Shaping a minibinder for a putative pre-16S rRNA nuclease

A leucine in a surface loop, touched by two binder helices at once, is the landmark of this site on a putative pre-16S rRNA nuclease from an Anaerolineae bacterium. Beside the loop runs a target helix bearing both hydrophobic and acidic side chains.

The target sequence is: MQNQFPVEGRLMALDVGDRRVGVAVCDDMQLLATPVTVLTRRSRSEDAGRLGNIARERSVVGLVVGLPLHADGSESTQARLAARYGHRIGNDLDLPVVLWNEHGSTQEAAARLEQAGRRGTSPGLDAEAAAVILQDYLDAQRAEAVRV

The starting minibinder has 66 residues: SLIDQLQGQVDHYRQIAANPEEYPPDDPGVVRIKDMLFRKVARLREKYAGQPEALRKLDAMEAALN

A model of the two together, with the target as the first chain:
Amino acid sequence: MQNQFPVEGRLMALDVGDRRVGVAVCDDMQLLATPVTVLTRRSRSEDAGRLGNIARERSVVGLVVGLPLHADGSESTQARLAARYGHRIGNDLDLPVVLWNEHGSTQEAAARLEQAGRRGTSPGLDAEAAAVILQDYLDAQRAEAVRV
Amino acid sequence: SLIDQLQGQVDHYRQIAANPEEYPPDDPGVVRIKDMLFRKVARLREKYAGQPEALRKLDAMEAALN
């Protein structure tokens, strides 16, 4: 159990791309992720300002940052950049951060994406992609809680 | 309400699915969204167990995702 990261209250997820950040937020019971918006990246300060407004408006208590790992689970350059961006935003907003493997850290999910042979999503679905990241995180935490 | 939030997301997915030229149904992003919505329906069925109106709405949402 990670006592440091909030297990209740609204979380905000970031799908960090080269030019855009997809944003999703969940309810305070951490049951349902909802897509919120897509931000075109600008300076770190401007991004933190806009993300901070969303976080304050929705009383966000933690950040979930998606890591676009390679299908074999190895760290990509994009994953390192996403982690750095997410941690910097977390510092600017004074919010705890968890990094989340977009494949859900299971061999089955990674194999499914590799067999599909596709990369990325349609650009118009960035907020939904952030919601997928957040929902996968929430579902994984619930599965672990039921196990214990 | 969580039911209303999920209904809005299902309605949006139906708009995506209605435009297969822009959003091919085998696009990995579209597939992941559909799978996520099925999981959300399942999650809310657990939360709203014993509440017939909520469950009827969830049934309709599940049918709309197919």
């Amino acid at each position: 159990m990670q006592n440091q990261f909030p297990v209740e209250g609204r979380l905000m997820a970031l799908d960090v791309g080269d030019r855009r950040v997809g944003v999703a937020v969940c309810d305070d019971m951490q049951l349902l992720a909802t897509p919120v918006t897509v931000l075109t990246r600008r300076s770190r300060s401007e991004d933190a300002g806009r993300l901070g407004n969303i976080a304050r408006e929705r009383s966000v208590v933690g950040l979930v940052v998606g890591l676009p790992l390679h299908a074999d689970g190895s760290e990509s350059t994009q994953a390192r950049l996403a982690a750095r961006y997410g941690h910097r935003i977390g510092n600017d907003l004074d919010l705890p951060v968890v990094l989340w493997n977009e494949h859900g850290s299971t061999q089955e999910a990674a194999a499914r994406l590799e067999q599909a042979g596709r990369r990325g999503t349609s650009p118009g679905l960035d907020a939904e992609a952030a919601a997928v990241i957040l929902q996968d995180y929430l579902d994984a935490q619930r599965a672990e809680a039921v196990r214990v | 309400s969580l039911i209303d939030q999920l209904q809005g997301q299902v309605d949006h997915y139906r708009q995506i699915a209605a435009n297969p030229e822009e959003y091919p149904p085998d696009d990995p992003g579209v597939v992941r969204i559909k799978d996520m919505l099925f999981r959300k329906v399942a999650r809310l069925r657990e939360k709203y167990a014993g509440q017939p109106e909520a469950l009827r709405k969830l049934d309709a949402m599940e049918a709309a995702l197919n």

That leucine is target L32. The binder's first and second helices meet its loop and the neighboring target helix. All structures and outcomes here are computed predictions, with no experiment to confirm them. Each mutant is made from and compared with the template, meaning the best design so far.

What happens with Q9L, in the binder's first helix? Predicted affinity decreases. Binder Q9 hydrogen bonds to target T34 and the backbone of target A33, while resting against target P35. A leucine side chain can form neither bond, which may explain the loss. The mutant cannot be placed reliably on the target, so its contacts are unknown.

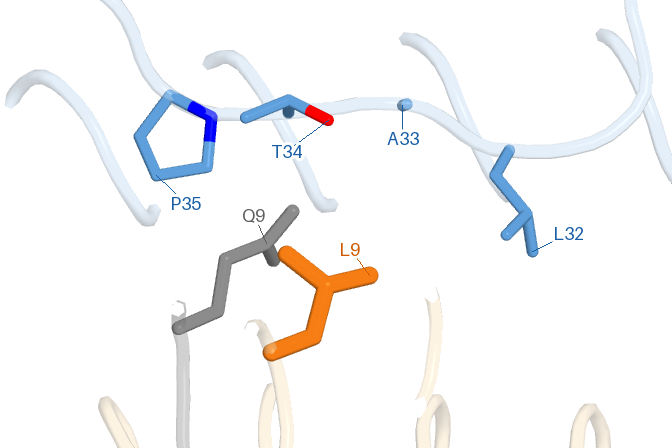
Binder change Q9L, with the old side chain in gray, the new one in orange and target L32, A33, T34 and P35 in blue. In every panel, a dashed line is a polar contact in that particular model; a bond that most other predictions lack is treated as absent in the text.

How does Q9M fare at the same position? It is predicted to diminish binding. Methionine lies against target T34 and P35 but makes neither of glutamine's hydrogen bonds. Filling the space appears insufficient where the target loop offers polar partners.

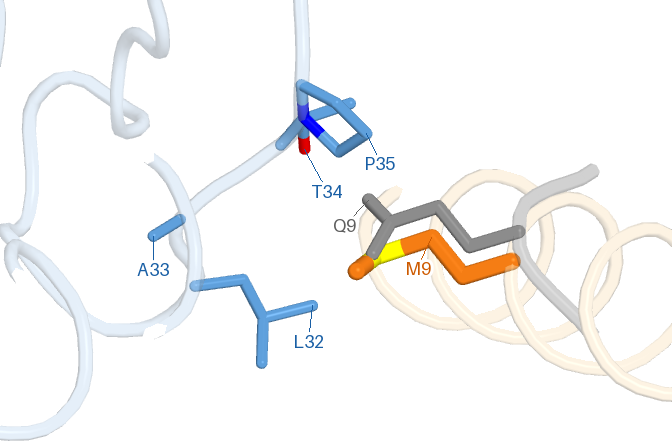
Binder change Q9M beside target L32, A33, T34 and P35.

What does L2A do at the start of the first helix? It lowers predicted affinity. Binder L2 sits against target D27 and L32, whereas alanine only grazes target D139 in a shifted binding position. New contacts appear, including a salt bridge from binder R32 to target D15, but binder Q5 and Q9 lose their hydrogen bonds to the loop. The leucine may help hold the helix in register.

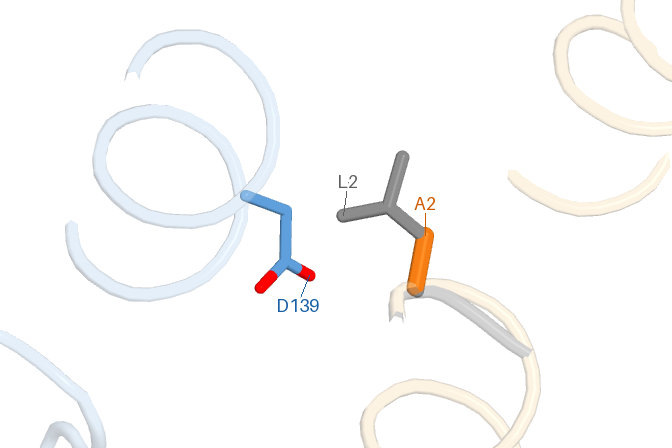
Binder change L2A near target D139, with the old binder overlaid on the new pose.

What about Q5Y, one helical turn along? Predicted affinity falls. Binder Q5 hydrogen bonds to target T34, while tyrosine lies against target L31, L32, Q135 and R142. The binder moves, its L2 leaves target D27 and L32, and its Q9 loses the bond to the target A33 backbone. The ring's new contacts apparently fail to repay that disruption.

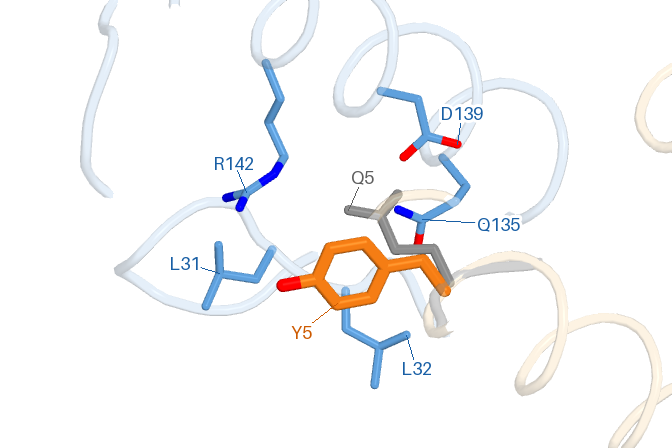
Binder change Q5Y with target L31, L32, Q135, D139 and R142, the old binder overlaid on the new pose.

How does R39K, in the second helix, compare? This change is predicted to diminish binding. Binder R39 forms salt bridges with target D136 and D139, and the lysine mutant has no dependable bound arrangement. Since the positive charge is retained, the likely difference is arginine's longer reach and broad head, which can engage both carboxylates.

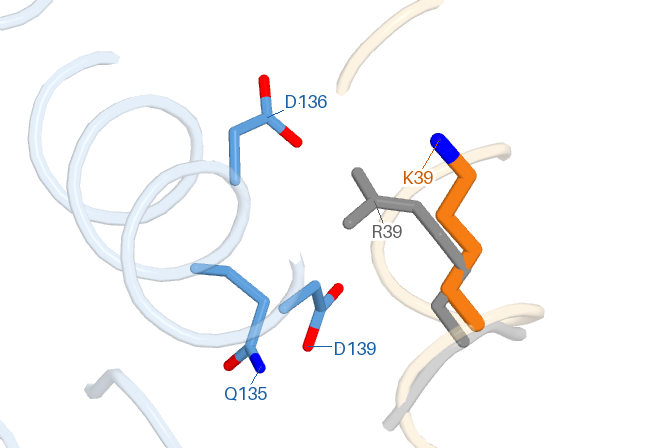
Binder change R39K beside target Q135, D136 and D139.

What is the effect of A64L, in the third helix? Predicted affinity stays about level. Neither alanine nor leucine keeps any consistent contact with the target, so the added hydrophobic surface seems to have nothing to work on. The change is not kept.

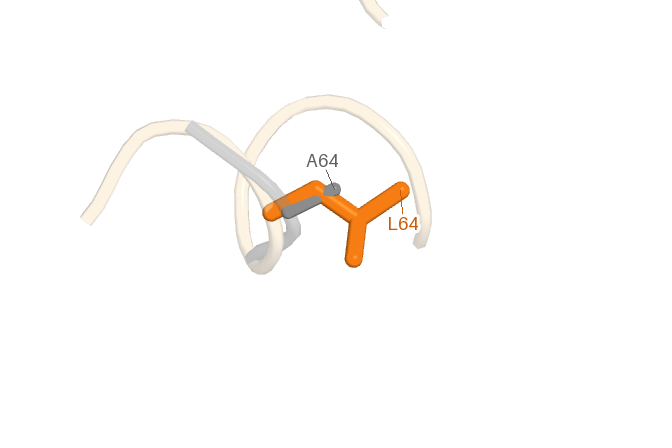
Binder change A64L, with no target residue near enough to be drawn.

What follows from L2I, back in the first helix? Predicted affinity decreases. Isoleucine touches target L31 and L32, where leucine touches target D27 and L32, and binder Q5 loses its hydrogen bond to target T34. Together with the alanine mutant, this suggests that side chain shape matters here as well as size.

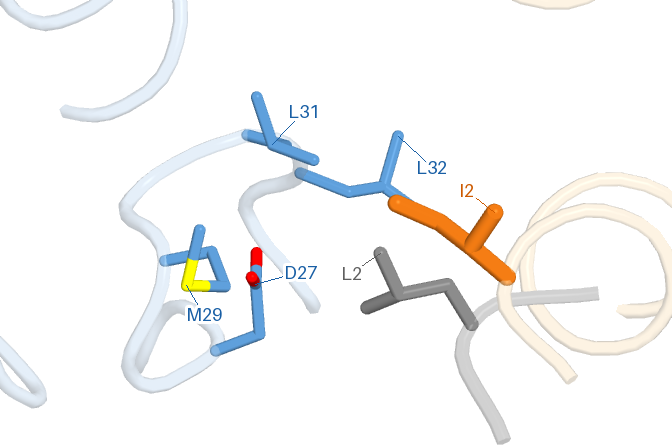
Binder change L2I among target D27, M29, L31 and L32.

How does the binder respond to D27N, in the loop between its first two helices? Predicted affinity drops sharply. Binder D27 only brushes target T121 and S122, and the mutant's position on the target is uncertain. Such light contacts do not explain so large a loss. The negative charge might matter near this arginine-bearing target loop, but that is conjecture.

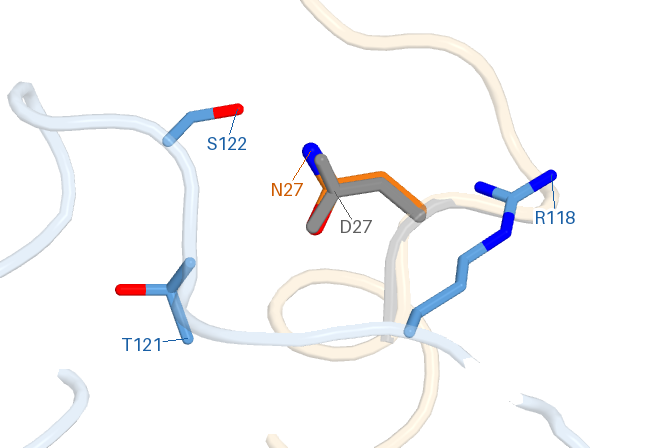
Binder change D27N near target R118, T121 and S122, with the mutant overlaid on the earlier design's pose.

What comes of K40R, in the second helix? It is predicted to diminish binding greatly. Binder K40 fits against target L32 and Q135 and hydrogen bonds to the target A33 backbone. With arginine, no trustworthy placement emerges. Its wider head may fit poorly in this spot between the target's loop and helix.

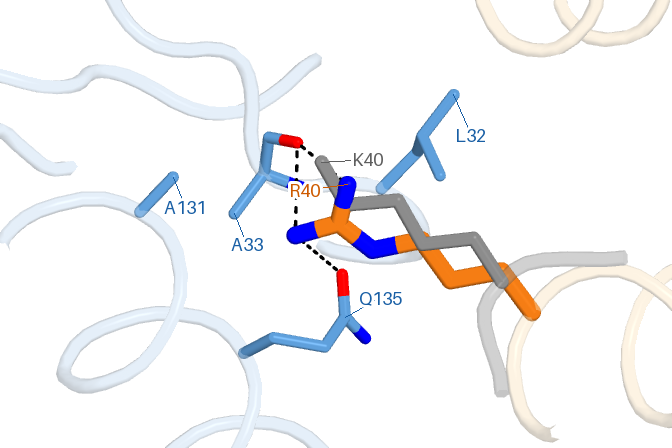
Binder change K40R with target L32, A33, A131 and Q135.

And P28E, at the start of the second helix? Predicted binding is essentially unchanged. Proline skims target R118 and G120, and glutamate makes similarly faint contact with target R118, R119 and T121. No salt bridge forms, so simply placing an acid near these arginines seems to offer little. The starting design remains the template.

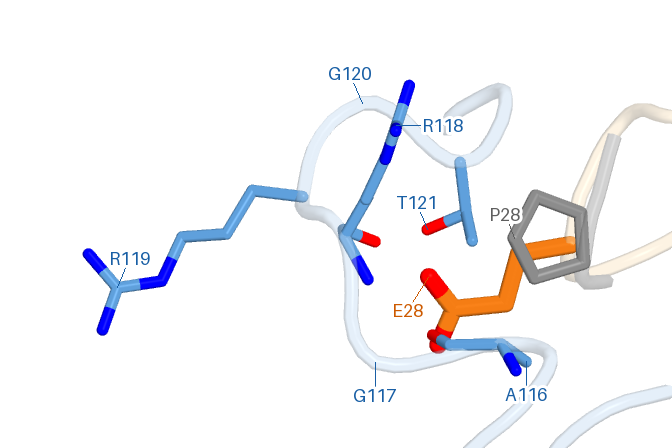
Binder change P28E beside the target stretch from A116 to T121.

What does Q5E do in the first helix? Predicted affinity increases, and this mutant becomes the template. Glutamate keeps glutamine's hydrogen bond to target T34 and also settles against target L32 and T34. Unlike tyrosine, it preserves the original side chain's size, and its carboxylate may be a better hydrogen bond acceptor.

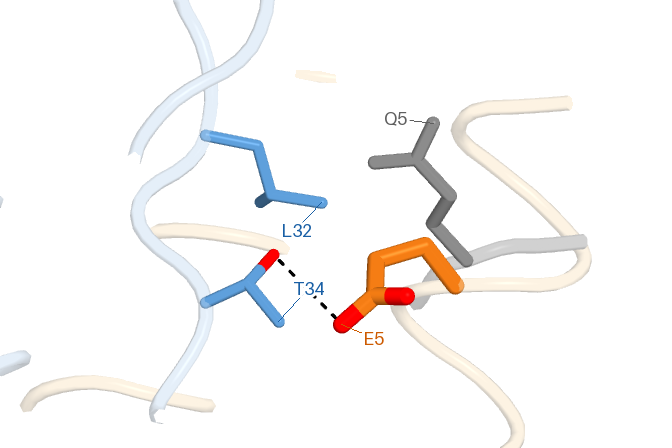
Binder change Q5E beside target L32 and T34.

How does R43I, in the second helix, turn out? It is predicted to boost binding and joins Q5E in the template. Binder R43 forms a salt bridge with target D139 but also presses against target R142, another positive charge. Isoleucine instead rests on target L31, so relief of repulsion and hydrophobic contact plausibly outweigh the lost bridge.

Other contacts rearrange too. Binder H12, I16 and L44 gain contact with target E128, L125 and L32, respectively, while binder L2 parts from target L31, and binder E5 and L6 from target L32. The benefit may therefore not be purely local.

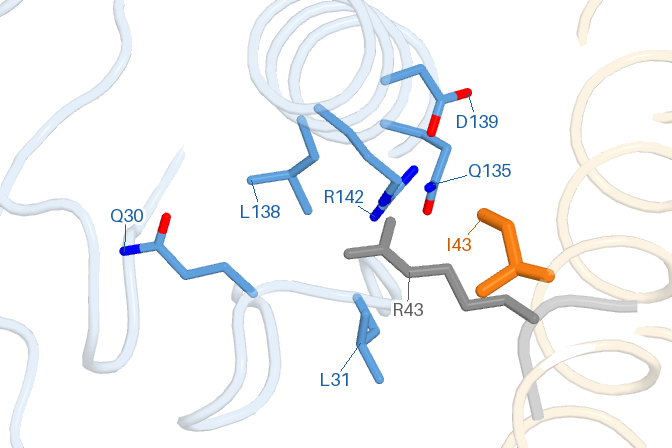
Binder change R43I with target L31, Q135, D139 and R142.

What happens with Q9K, in the first helix? A large decrease in predicted affinity follows. The template's glutamine still bonds to target T34 and the A33 backbone and touches P35, whereas the mutant finds no convincing position. Lysine can donate hydrogen bonds but cannot accept them. With leucine and methionine also faring worse, the site seems to favor the amide's particular geometry and bonding.

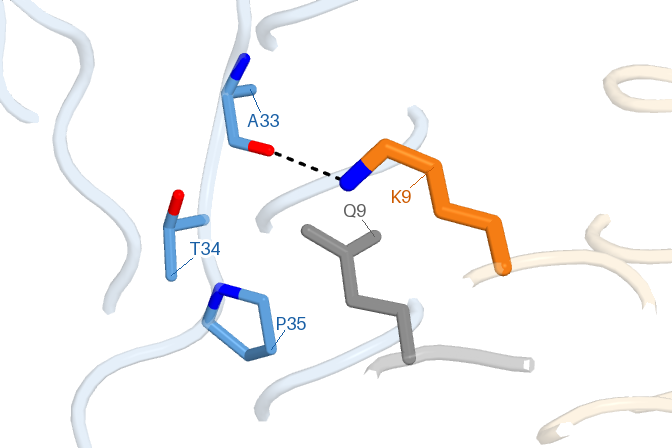
Binder change Q9K beside target A33, T34 and P35.

Where does K40Q, in the second helix, lead? Predicted affinity increases, and the change is carried into the template. Glutamine retains lysine's contacts with target L32 and Q135 and its bond to the target A33 backbone, then adds a hydrogen bond to Q135. Binder Q9 also gains close contact with target T34. A compact amide appears to link loop and helix in a space that may not accommodate arginine.

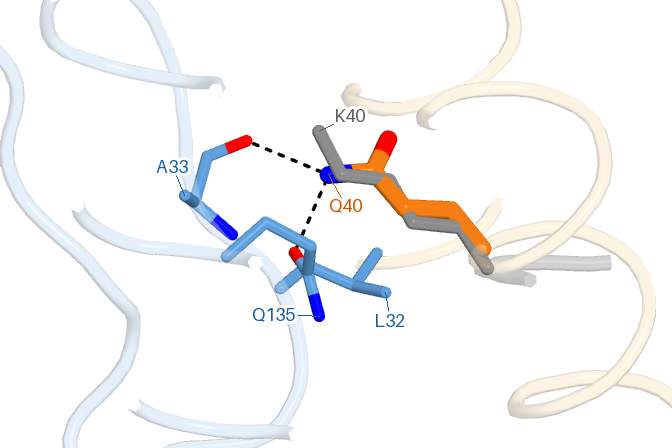
Binder change K40Q with target L32, A33 and Q135.

What is the result of I33T, earlier in the same helix? Predicted affinity holds about steady, and the template keeps isoleucine. Binder I33 lies against target L125 and E128, while the smaller, more polar threonine hardly reaches target E128 and V132. The lost contact evidently counts for little, or is offset in a way the contacts do not reveal.

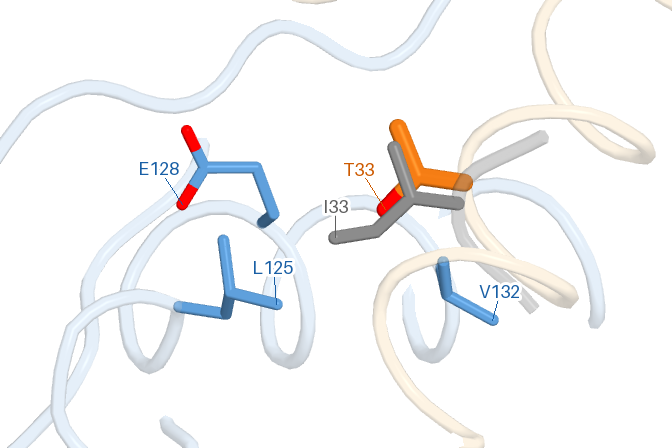
Binder change I33T near target L125, E128 and V132.

How does R39H fare, facing the target's acidic patch? It is predicted to diminish binding. Histidine touches and hydrogen bonds to target D139, but arginine's salt bridges to target D136 and D139 are gone. Histidine is shorter and usually neutral. Taken with the lysine mutant, this suggests a need for both charge and the span to reach both aspartates.

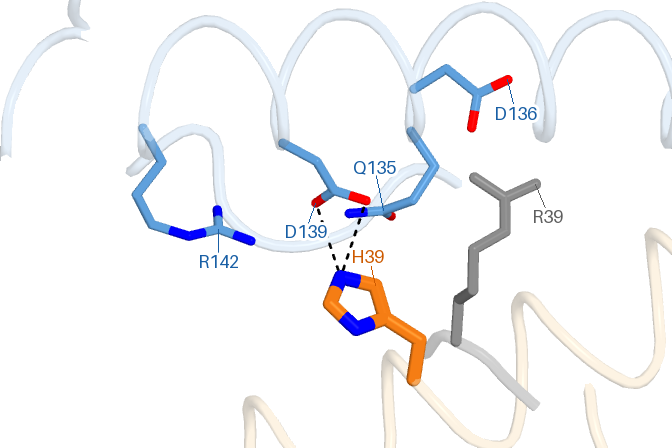
Binder change R39H with target Q135, D136, D139 and R142.

The best design overall is Q5E/R43I/K40Q, with a confidently modelled interface and far higher predicted affinity than the start. Its sequence is: SLIDELQGQVDHYRQIAANPEEYPPDDPGVVRIKDMLFRQVAILREKYAGQPEALRKLDAMEAALN

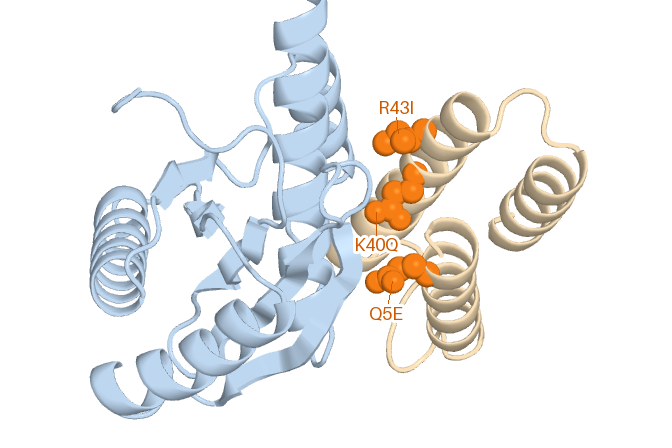
The whole final complex, with the target in pale blue, the binder in pale orange and the side chains changed by Q5E/R43I/K40Q as orange spheres.

The predictions favor a binder that holds the target loop from L31 to P35 with hydrogen bonds surrounded by hydrophobic contacts. Glutamines at binder positions 9 and 40 both bond to the target A33 backbone, and Q40 also bonds to target Q135. Leucine at binder position 2 and isoleucine at 43 sit against the loop's leucines, while arginine at 39 spans target D136 and D139. Glutamate is favored at binder position 5, although it is not among the final model's contacts. Binder D27 is worth keeping, and in that model it hydrogen bonds to target S122.

On the binder, the predictions argue against giving up the amide at 9, shrinking or reshaping the leucine at 2, neutralizing 27, or using lysine or histidine at 39. They also disfavor tyrosine at 5, arginine at 40, and arginine at 43 next to target R142. Binder positions 28, 33 and 64 tolerate the changes tried, with no clear predicted gain.